The target is a bacterial PIN domain-containing protein: MSCFLDTHITIWLYEKRLDLLSEKAKQYIEKNDLFISPVVKLEIEYLFEIKKIKDNSETICNFLEKTIDLKIEKSSFPEIIKISLNEKWTRDPFDRIIVAHSKLKDYTLISKDKKINKNYFRTLY

The starting binder is a nanobody, numbered sequentially along its chain: QVQLVESGGGLVQAEGSLRLSCLVSGDFFNLGNLGWYRQAPGKQREFVARIRVGGSIEYADSVRGRFTISKDNSKKTLYLQMGSLQPEDTAVYYCRLLGLNDYWGQGTQVTVSS

Here is the predicted structure of the unmutated complex.
């Protein structure tokens, strides 16, 4: 099976902060194919640019690809955006697109975000 | 933390066979590249075989066709089946898990006598 990671989970895996993940989340990550929406890579770059994290998106994504086979999911962006228009529970466009992408694929999304957990039933942390 | 423990080494005559095992304790047995490396006396540690995290298998040219790498997810164990052993295969064999972290076992001695 396959699962999506949100931006924070992706960064925590890169930073080796496995203590921030539940045992259930760790088991899912170990047993499933790992994906991120392309918008997660964009959000990582933004966080790097505003100095919230030390490494850029290319470094982080390449490391995770080589070490844990993390892939960027390649569904049609117009289809993802169409779904995201209905995600009105947040003003955060990254979260709207991440959840919309997860809904399009019907994948579990690994996220600790409380709003995401309330608004996407396949969310796990 | 993750620990790797090799077993199955020993003394074997040329053309013989051995099966090495590597028991992995801890999380993420399936989340990383699992491999075997070896180091002969006075030589640098060299790659032997690996199962990449995506499932692809690679062998060093010197062992292709004679060695088979495999794993058992339920037992969290990596294997190296070594056939047609030659004196040149004499080395300490190391198990490695290269994922978010880089873990090595302590090694197991394989000695191939003529």
């Amino acid at each position: 099976m396959s699962c999506f990671l949100d931006t924070h989970i992706t960064i925590w895996l890169y930073e080796k902060r496995l203590d921030l993940l539940s045992e259930k989340a760790k088991q899912y990550i170990e047993k499933n194919d790992l994906f991120i929406s392309p918008v997660v890579k964009l959000e990582i770059e933004y966080l790097f640019e505003i100095k919230k994290i030390k490494d850029n998106s290319e470094t982080i994504c390449n490391f995770l690809e080589k070490t844990i086979d993390l892939k960027i999911e390649k569904s049609s962006f117009p289809e993802i955006i169409k779904i995201s228009l209905n995600e009105k529970w947040t003003r955060d466009p990254f979260d709207r697109i991440i959840v919309a992408h997860s809904k399009l694929k019907d994948y579990t999304l690994i996220s600790k975000d409380k709003k995401i957990n309330k608004n996407y039933f396949r969310t796990l942390y | 933390q993750v620990q790797l423990v090799e077993s199955g080494g020993g003394l074997v005559q040329a053309e013989g066979s051995l099966r090495l095992s590597c028991l992995v304790s801890g999380d993420f047995f399936n989340l990383g590249n699992l491999g075997w490396y070896r180091q002969a006396p006075g030589k640098q540690r060299e790659f032997v075989a690996r199962i990449r995290v995506g499932g692809s298998i690679e062998y060093a040219d010197s062992v292709r066709g004679r060695f088979t790498i495999s794993k058992d997810n339920s037992k969290k164990t990596l294997y190296l089946q070594m056939g047609s052993l030659q004196p040149e295969d004499t080395a300490v064999y190391y198990c490695r898990l290269l994922g978010l972290n880089d873990y090595w076992g302590q090694g197991t001695q394989v000695t191939v006598s003529s």

All structures and effects on binding here come from computational prediction, and none was measured.

## Mutant 1: L98W

L98, in the binder's CDR3, only grazed the target's T67. The L98W variant was predicted to be far less able to bind than the starting design, which remained the reference. It could not be placed reliably on the target. The old contact was too slight to explain this, though tryptophan may have been too bulky for the site.

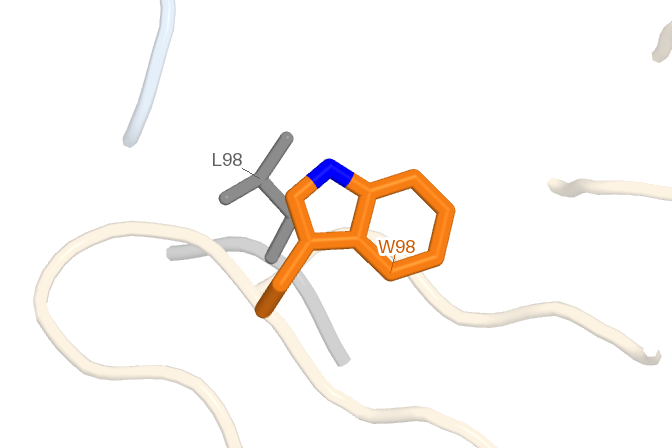
L98W, with the old side chain gray and the new one orange; target residues are shown in blue, but none is close enough to be drawn here. Dashes in these pictures mark polar contacts in a single prediction; the text goes by what most predictions agree on, which may be fewer bonds.

## Mutant 2: L31K

L31, in CDR1, rested against the target's I29 and I68. In silico, L31K raised affinity, and the mutant became the reference. The lysine lay along the target's E30, L34 and I68 and hydrogen bonded to the backbone of N32, while the binder's D27 and F28 gained packing. Lysine probably suited this spot because its carbon chain can cover hydrophobic residues while its amine reaches a backbone carbonyl.

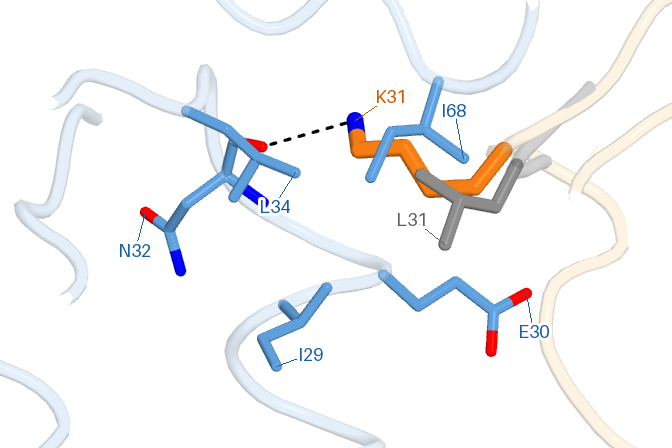
L31K beside the target's I29, E30, N32, L34 and I68.

## Mutant 3: F29L

The binder's F29, also in CDR1, made a backbone hydrogen bond to the target's E30. F29L was a large predicted loss for binding, with no dependable model of the complex. Leucine could offer the same backbone bond, so the contacts did not explain the result.

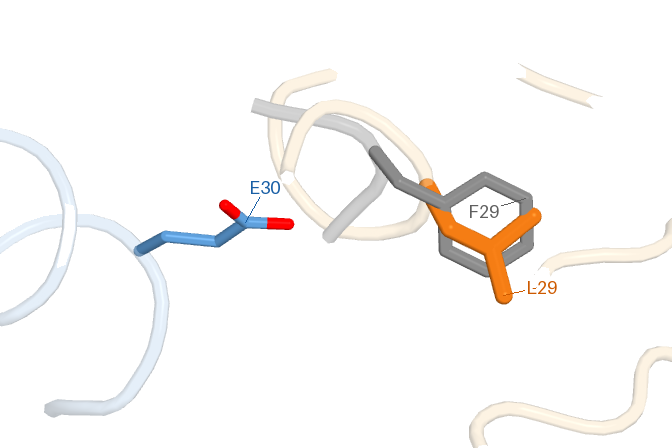
F29L laid onto the reference pose, near the target's E30.

## Mutant 4: F28D+G32T

In CDR1, F28 sat against the target's L13, L18, K26 and I29 and bonded to E30 through its backbone, while G32 just brushed T67. The variant was expected to lose much of its affinity, and its position on the target became uncertain. Putting a charge into a largely hydrophobic patch was a plausible cause, but the threonine could also have contributed.

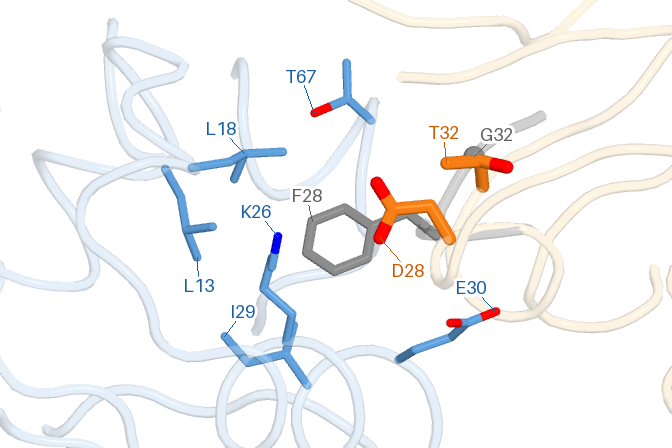
F28D+G32T laid onto the reference pose, with the target's L13, L18, K26, I29, E30 and T67.

## Mutant 5: F29N+K31R+V53Q+G99K

The binder's F29 bonded to the target's E30, and its K31 engaged E30, N32, L34 and I68. V53 in CDR2 leaned on I68 and D69, and G99 in CDR3 skimmed F63 and T67. For this variant, computed affinity fell relative to the reference.

The pose shifted. K99 took over the site held by the old lysine, and R31 formed a salt bridge with the target's D33. N29 and R31 bonded to the backbone of the target's K31, Q53 bonded to D69, and the binder's D27 lost its salt bridge to K26. The new polar contacts apparently did not make up for the rearrangement.

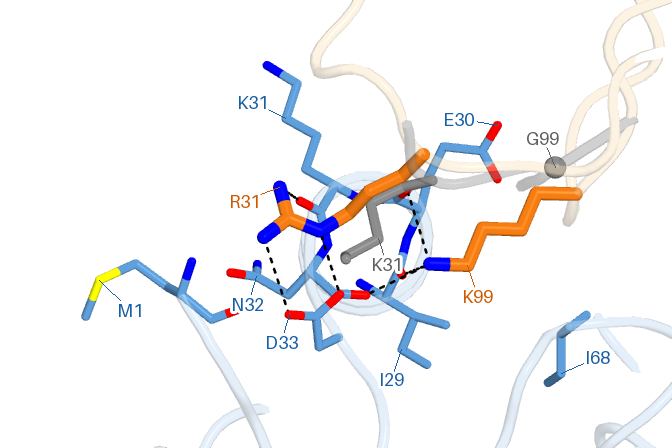
K31R and G99K, with the old binder laid onto the new pose, near the target's I29, E30, K31, N32, D33 and I68.

## Mutant 6: L100I

L100, in CDR3, nestled against the target's L13 and I68, with a backbone hydrogen bond to K16. L100I was predicted to leave the binder much less able to bind. Isoleucine touched L13 and K16 but lost both I68 and the hydrogen bond. With the surrounding loops as they stood, its branch near the backbone may have fitted poorly.

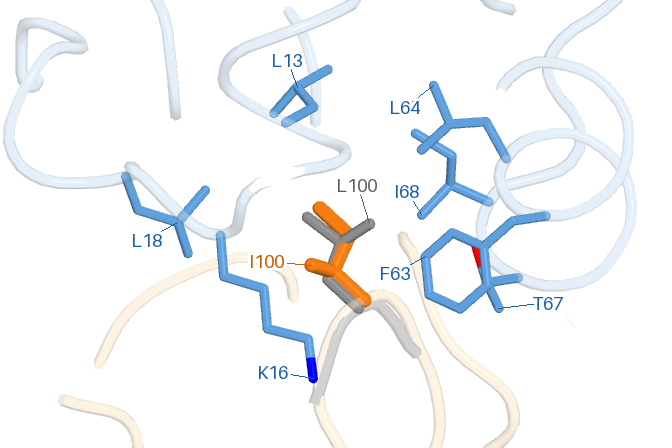
L100I among the target's L13, K16, L18, F63, L64, T67 and I68.

## Mutant 7: F28T

The binder's F28 covered the target's L13, L18, K26 and I29. In silico, F28T lowered affinity sharply, and no trustworthy pose emerged. Threonine was probably too small and polar to replace the ring, which at this stage supplied much of CDR1's hydrophobic contact.

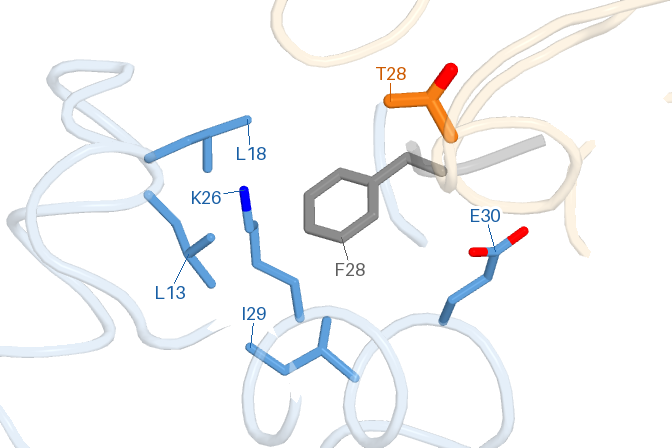
F28T laid onto the reference pose, with the target's L13, L18, K26, I29 and E30.

## Mutant 8: N30F

N30, in CDR1, made a backbone hydrogen bond to the target's E30. N30F was a predicted gain for binding and was carried forward.

The new ring lay against E30, and its neighbors rearranged. The binder's F29 now reached the target's L18 and I29, its K31 added a bond to the backbone of I29, and D27 let go of K26. The benefit may have come more from reseating the loop than from the ring's own contact.

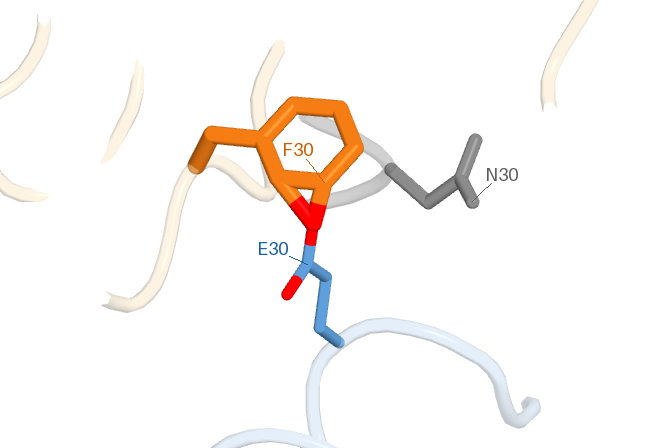
N30F beside the target's E30, with the old binder laid onto the new pose.

## Mutant 9: D27K+F29H+G54W+N101K

The binder's D27 had no steady partner, and F29 sat against the target's L18, I29 and E30. G54 in CDR2 grazed D69, and N101 in CDR3 grazed K16. The variant was expected to lose a great deal of affinity.

K27 formed a salt bridge with the target's E23 and W54 met K66, but H29 and K101 made only faint contact. The binder's F30 and K31 also lost interactions. Additions at the edge seemingly could not offset a loosened CDR1, though no single mutation could be blamed.

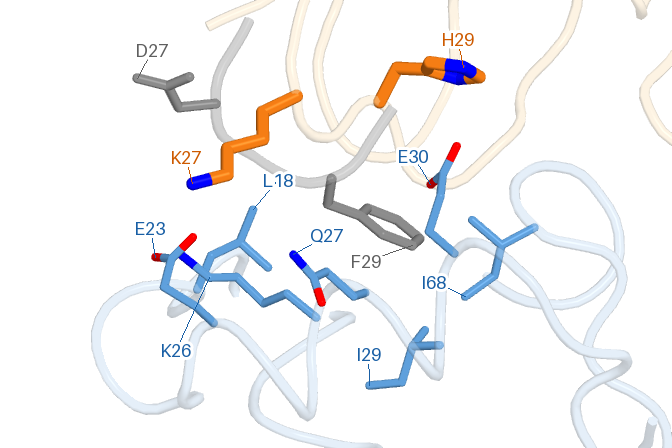
F29H and D27K near the target's L18, E23, K26, Q27, I29, E30 and I68.

## Mutant 10: F28M+L100M

The binder's F28 now rested only on the target's K26, while L100 still held L13, I68 and the bond to K16. With both replaced by methionine, modelled affinity fell steeply, and the binding pose was unresolved. Methionine is hydrophobic but flexible, so one or both sites may have needed a more defined shape.

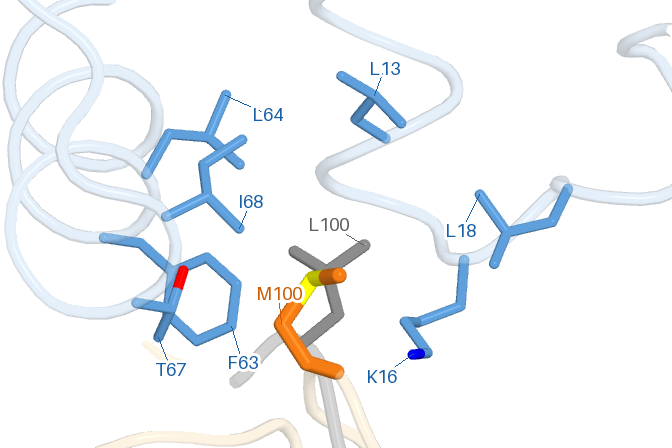
L100M with the target's L13, K16, L18, F63, L64, T67 and I68.

## Mutant 11: K31I+L100F

The binder's K31 bonded to the backbone of the target's I29, E30 and N32 and lay against L34 and I68. L100 contacted L13, K16 and I68. The K31I+L100F variant was predicted to be far less able to bind, and it could not be docked with any certainty. Isoleucine cannot make the lysine's side-chain hydrogen bonds, and phenylalanine may have crowded its site. Either could have been responsible.

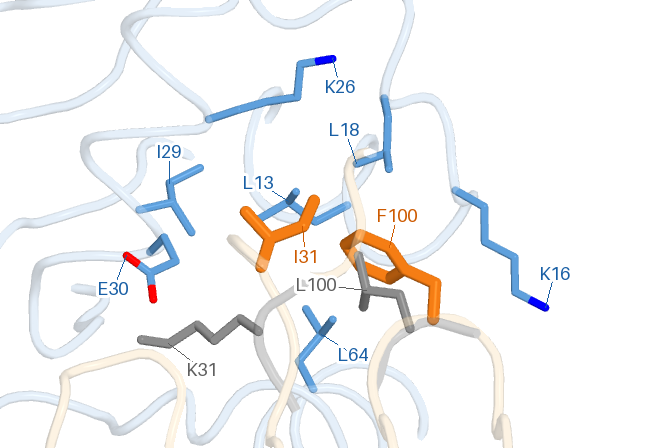
K31I+L100F near the target's L13, K16, L18, K26, I29, E30 and L64.

## Mutant 12: D27E+F30S

The binder's D27 had no lasting contact, and F30 leaned on the target's E30. In silico, D27E+F30S left affinity about the same, so the reference was kept.

E27 made a salt bridge with the target's K26, though close to the like-charged E23. S30 hydrogen bonded to E30, and the binder's F28 gained contact with I29 and E30. Meanwhile F29 lost L18 and I29, and the binder's K31 lost its bond to I29. The gains and losses appeared to cancel.

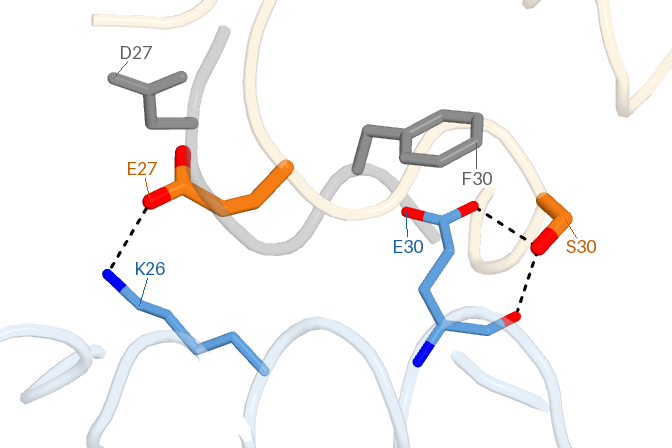
F30S and D27E with the target's K26 and E30, the old binder laid onto the new pose.

## Mutant 13: K31S+G32S+L100Y+N101S

The binder's K31 held the target's backbone around E30, and L100 sat against L13 and I68. G32 and N101 lightly touched T67 and K16, respectively. Together these mutations were a large predicted loss, leaving no credible pose. Serine lacks lysine's reach, and tyrosine is bulkier and more polar than leucine, so two important sites were probably disturbed at once.

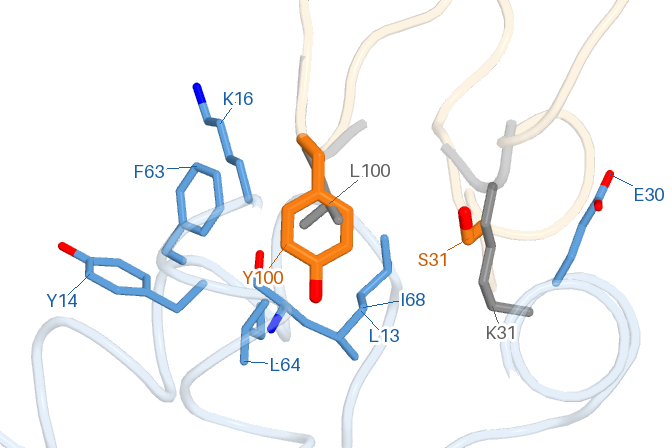
K31S and L100Y laid onto the reference pose, with the target's L13, Y14, K16, E30, F63, L64 and I68.

## Mutant 14: F28L+L34M+V53A+L98N

The binder's F28 rested on the target's K26, and its own L34 made no steady contact. V53 lay against I68 and D69, and L98 brushed T67. The variant was expected to gain affinity, and all four mutations entered the reference.

L28 only grazed the target's E30, M34 stayed out of contact, A53 kept I68, and N98 still brushed T67. The binder's F30 traded its packing against E30 for a backbone hydrogen bond. These contacts did not explain the gain, and no one mutation could be credited.

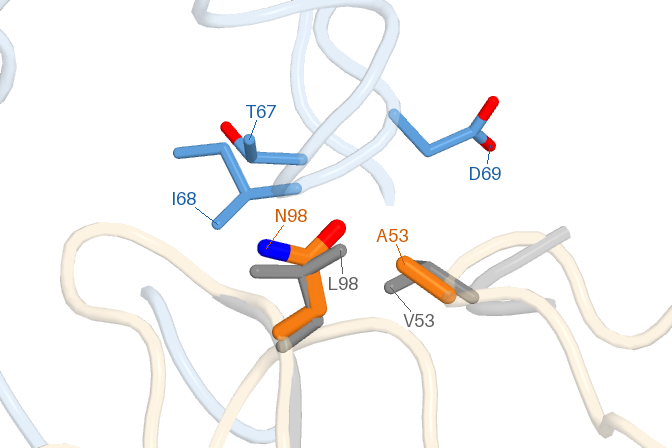
V53A and L98N near the target's T67, I68 and D69.

## Mutant 15: G32Y

The binder's G32 made only glancing contact with the target's T67. For G32Y, predicted affinity dropped far below the reference. Tyrosine did no more than graze T67 itself. Although L100 picked up F63, F29 lost L18 and I29, and F30 lost its bond to E30. Glycine may have allowed a loop shape that a side chain disrupted, consistent with the earlier losing mutants carrying threonine or serine here.

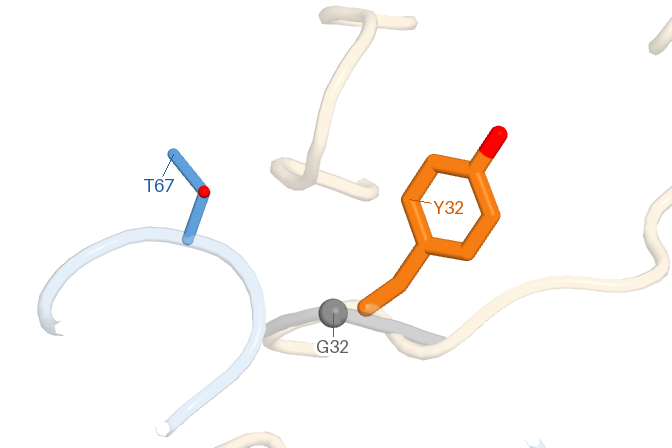
G32Y beside the target's T67.

## Mutant 16: F29I+R52K+G54M+G99K

The binder's F29 sat against the target's L18, I29 and E30. The others made light contacts: R52 in CDR2 with K66, G54 with D69, and G99 with F63 and T67. This variant was predicted to be much less able to bind.

The pose shifted, and the binder's I29 and K52 had no steady partners, although M54 met E65, K66 and D69. K99 again occupied the site of the binder's K31, which turned to the target's D33. Since both mutants containing G99K rearranged this way, the two lysine positions probably competed for one site.

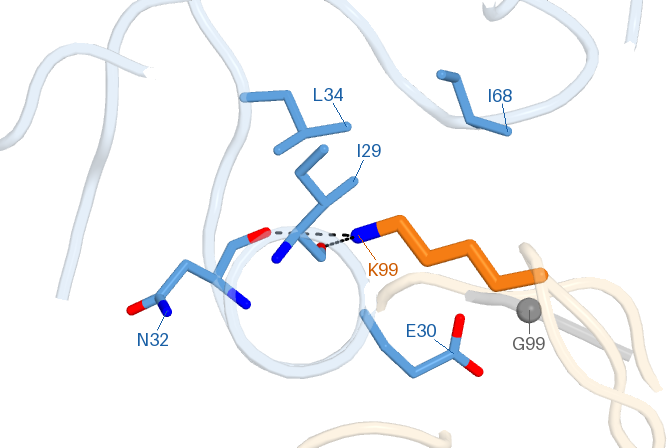
G99K with the target's I29, E30, N32, L34 and I68, the old binder laid onto the new pose.

## Mutant 17: F29L+L100I

The binder's F29 contacted the target's L18, I29 and E30, and L100 contacted L13 and I68. In silico, F29L+L100I raised affinity, and the pair was carried forward.

L29 kept the ring's partners and added K26, while I100 settled against L18, F63 and I68. The binder's D27 regained its salt bridge to K26, and its K31 added packing against I29. Each mutation alone had been a large predicted loss in an earlier reference. Both new side chains touched L18, so they may have fitted as a pair, or the intervening mutations may have made room for them.

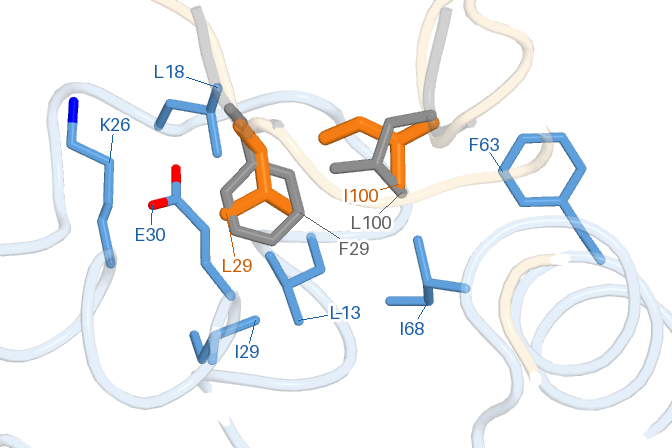
L100I and F29L among the target's L13, L18, K26, I29, E30, F63 and I68.

## Mutant 18: F30H

The binder's F30 made a backbone hydrogen bond to the target's E30. F30H was a large predicted loss for binding, and the complex could not be modelled reliably. Histidine keeps both the backbone and a ring, so the contacts offered little explanation. Phenylalanine may have helped to shape the loop.

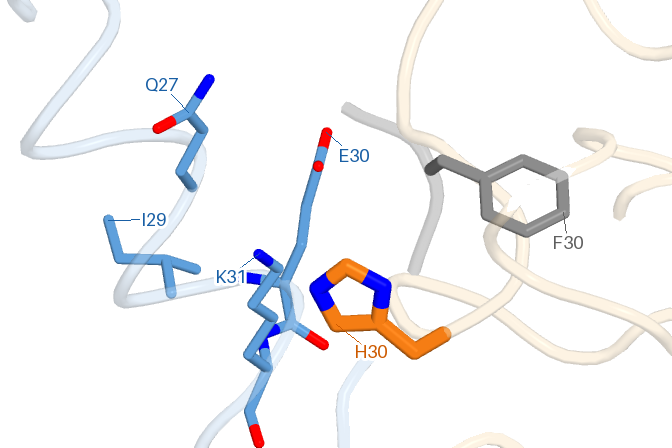
F30H laid onto the reference pose, with the target's Q27, I29, E30 and K31.

## Mutant 19: F30N

This mutation restored the starting asparagine where F30 bonded through its backbone to the target's E30. The variant was expected to lose much of its affinity, and it had no convincing pose. Asparagine had supported that same bond in earlier designs, which suggested that the loop had since come to depend on phenylalanine.

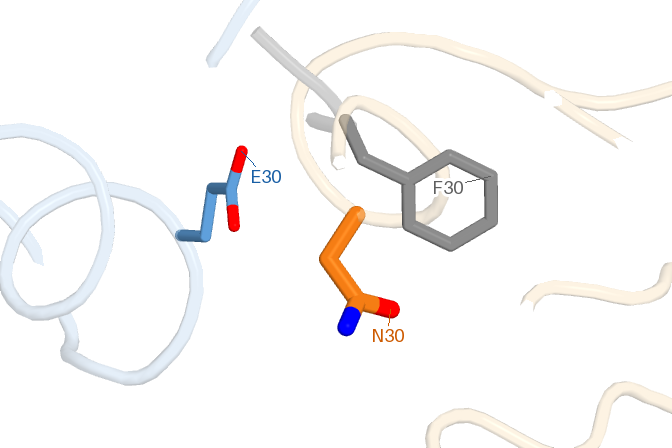
F30N laid onto the reference pose, beside the target's E30.

## What the predictions favor

The best design was mutant 17, which carried F28L+F29L+N30F+L31K+L34M+V53A+L98N+L100I. It had a confidently modelled interface and was predicted to bind far better than the start.

Its sequence: QVQLVESGGGLVQAEGSLRLSCLVSGDLLFKGNMGWYRQAPGKQREFVARIRAGGSIEYADSVRGRFTISKDNSKKTLYLQMGSLQPEDTAVYYCRLNGINDYWGQGTQVTVSS

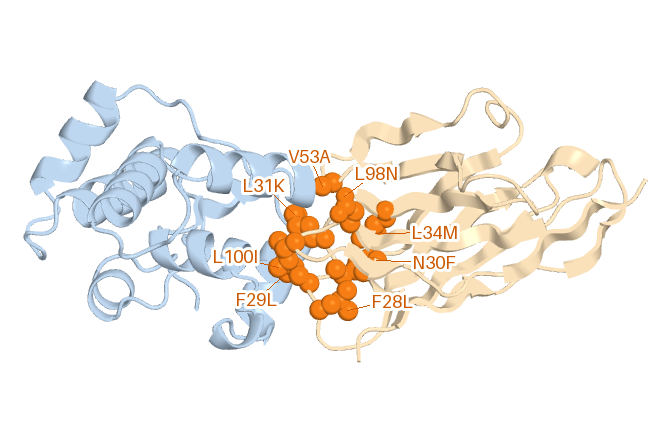
The final complex, with the target pale blue, the binder pale orange and the side chains that differ from the start as orange spheres.

The predictions favored hydrophobic cover for the target's L18, I29, F63 and I68, supplied in the end by leucine at binder position 29 and isoleucine at 100. They also favored lysine at 31, which lay across L34 and I68 and bonded to the backbone of I29 and N32. Phenylalanine was preferred at 30, although serine held level alongside D27E in an earlier reference. Position 28 did best with phenylalanine or leucine, and 32 with glycine.

Around this core, the binder's D27 paired with the target's K26, N33 bonded to the backbone of K66, A53 touched I68 and D69, and N101 touched K16. Extra contacts at the edge did not rescue mutants in which CDR1 came loose.

The predictions argued against tryptophan at 98, tyrosine at 32, threonine at 28, and histidine or asparagine at 30. Less directly, they disfavored replacing the binder's K31, adding a rival lysine at 99, or placing an aromatic ring at 100. Positions 29 and 100 were best judged together and in their current surroundings, since substitutions that lowered predicted affinity singly raised it as a pair in a later design.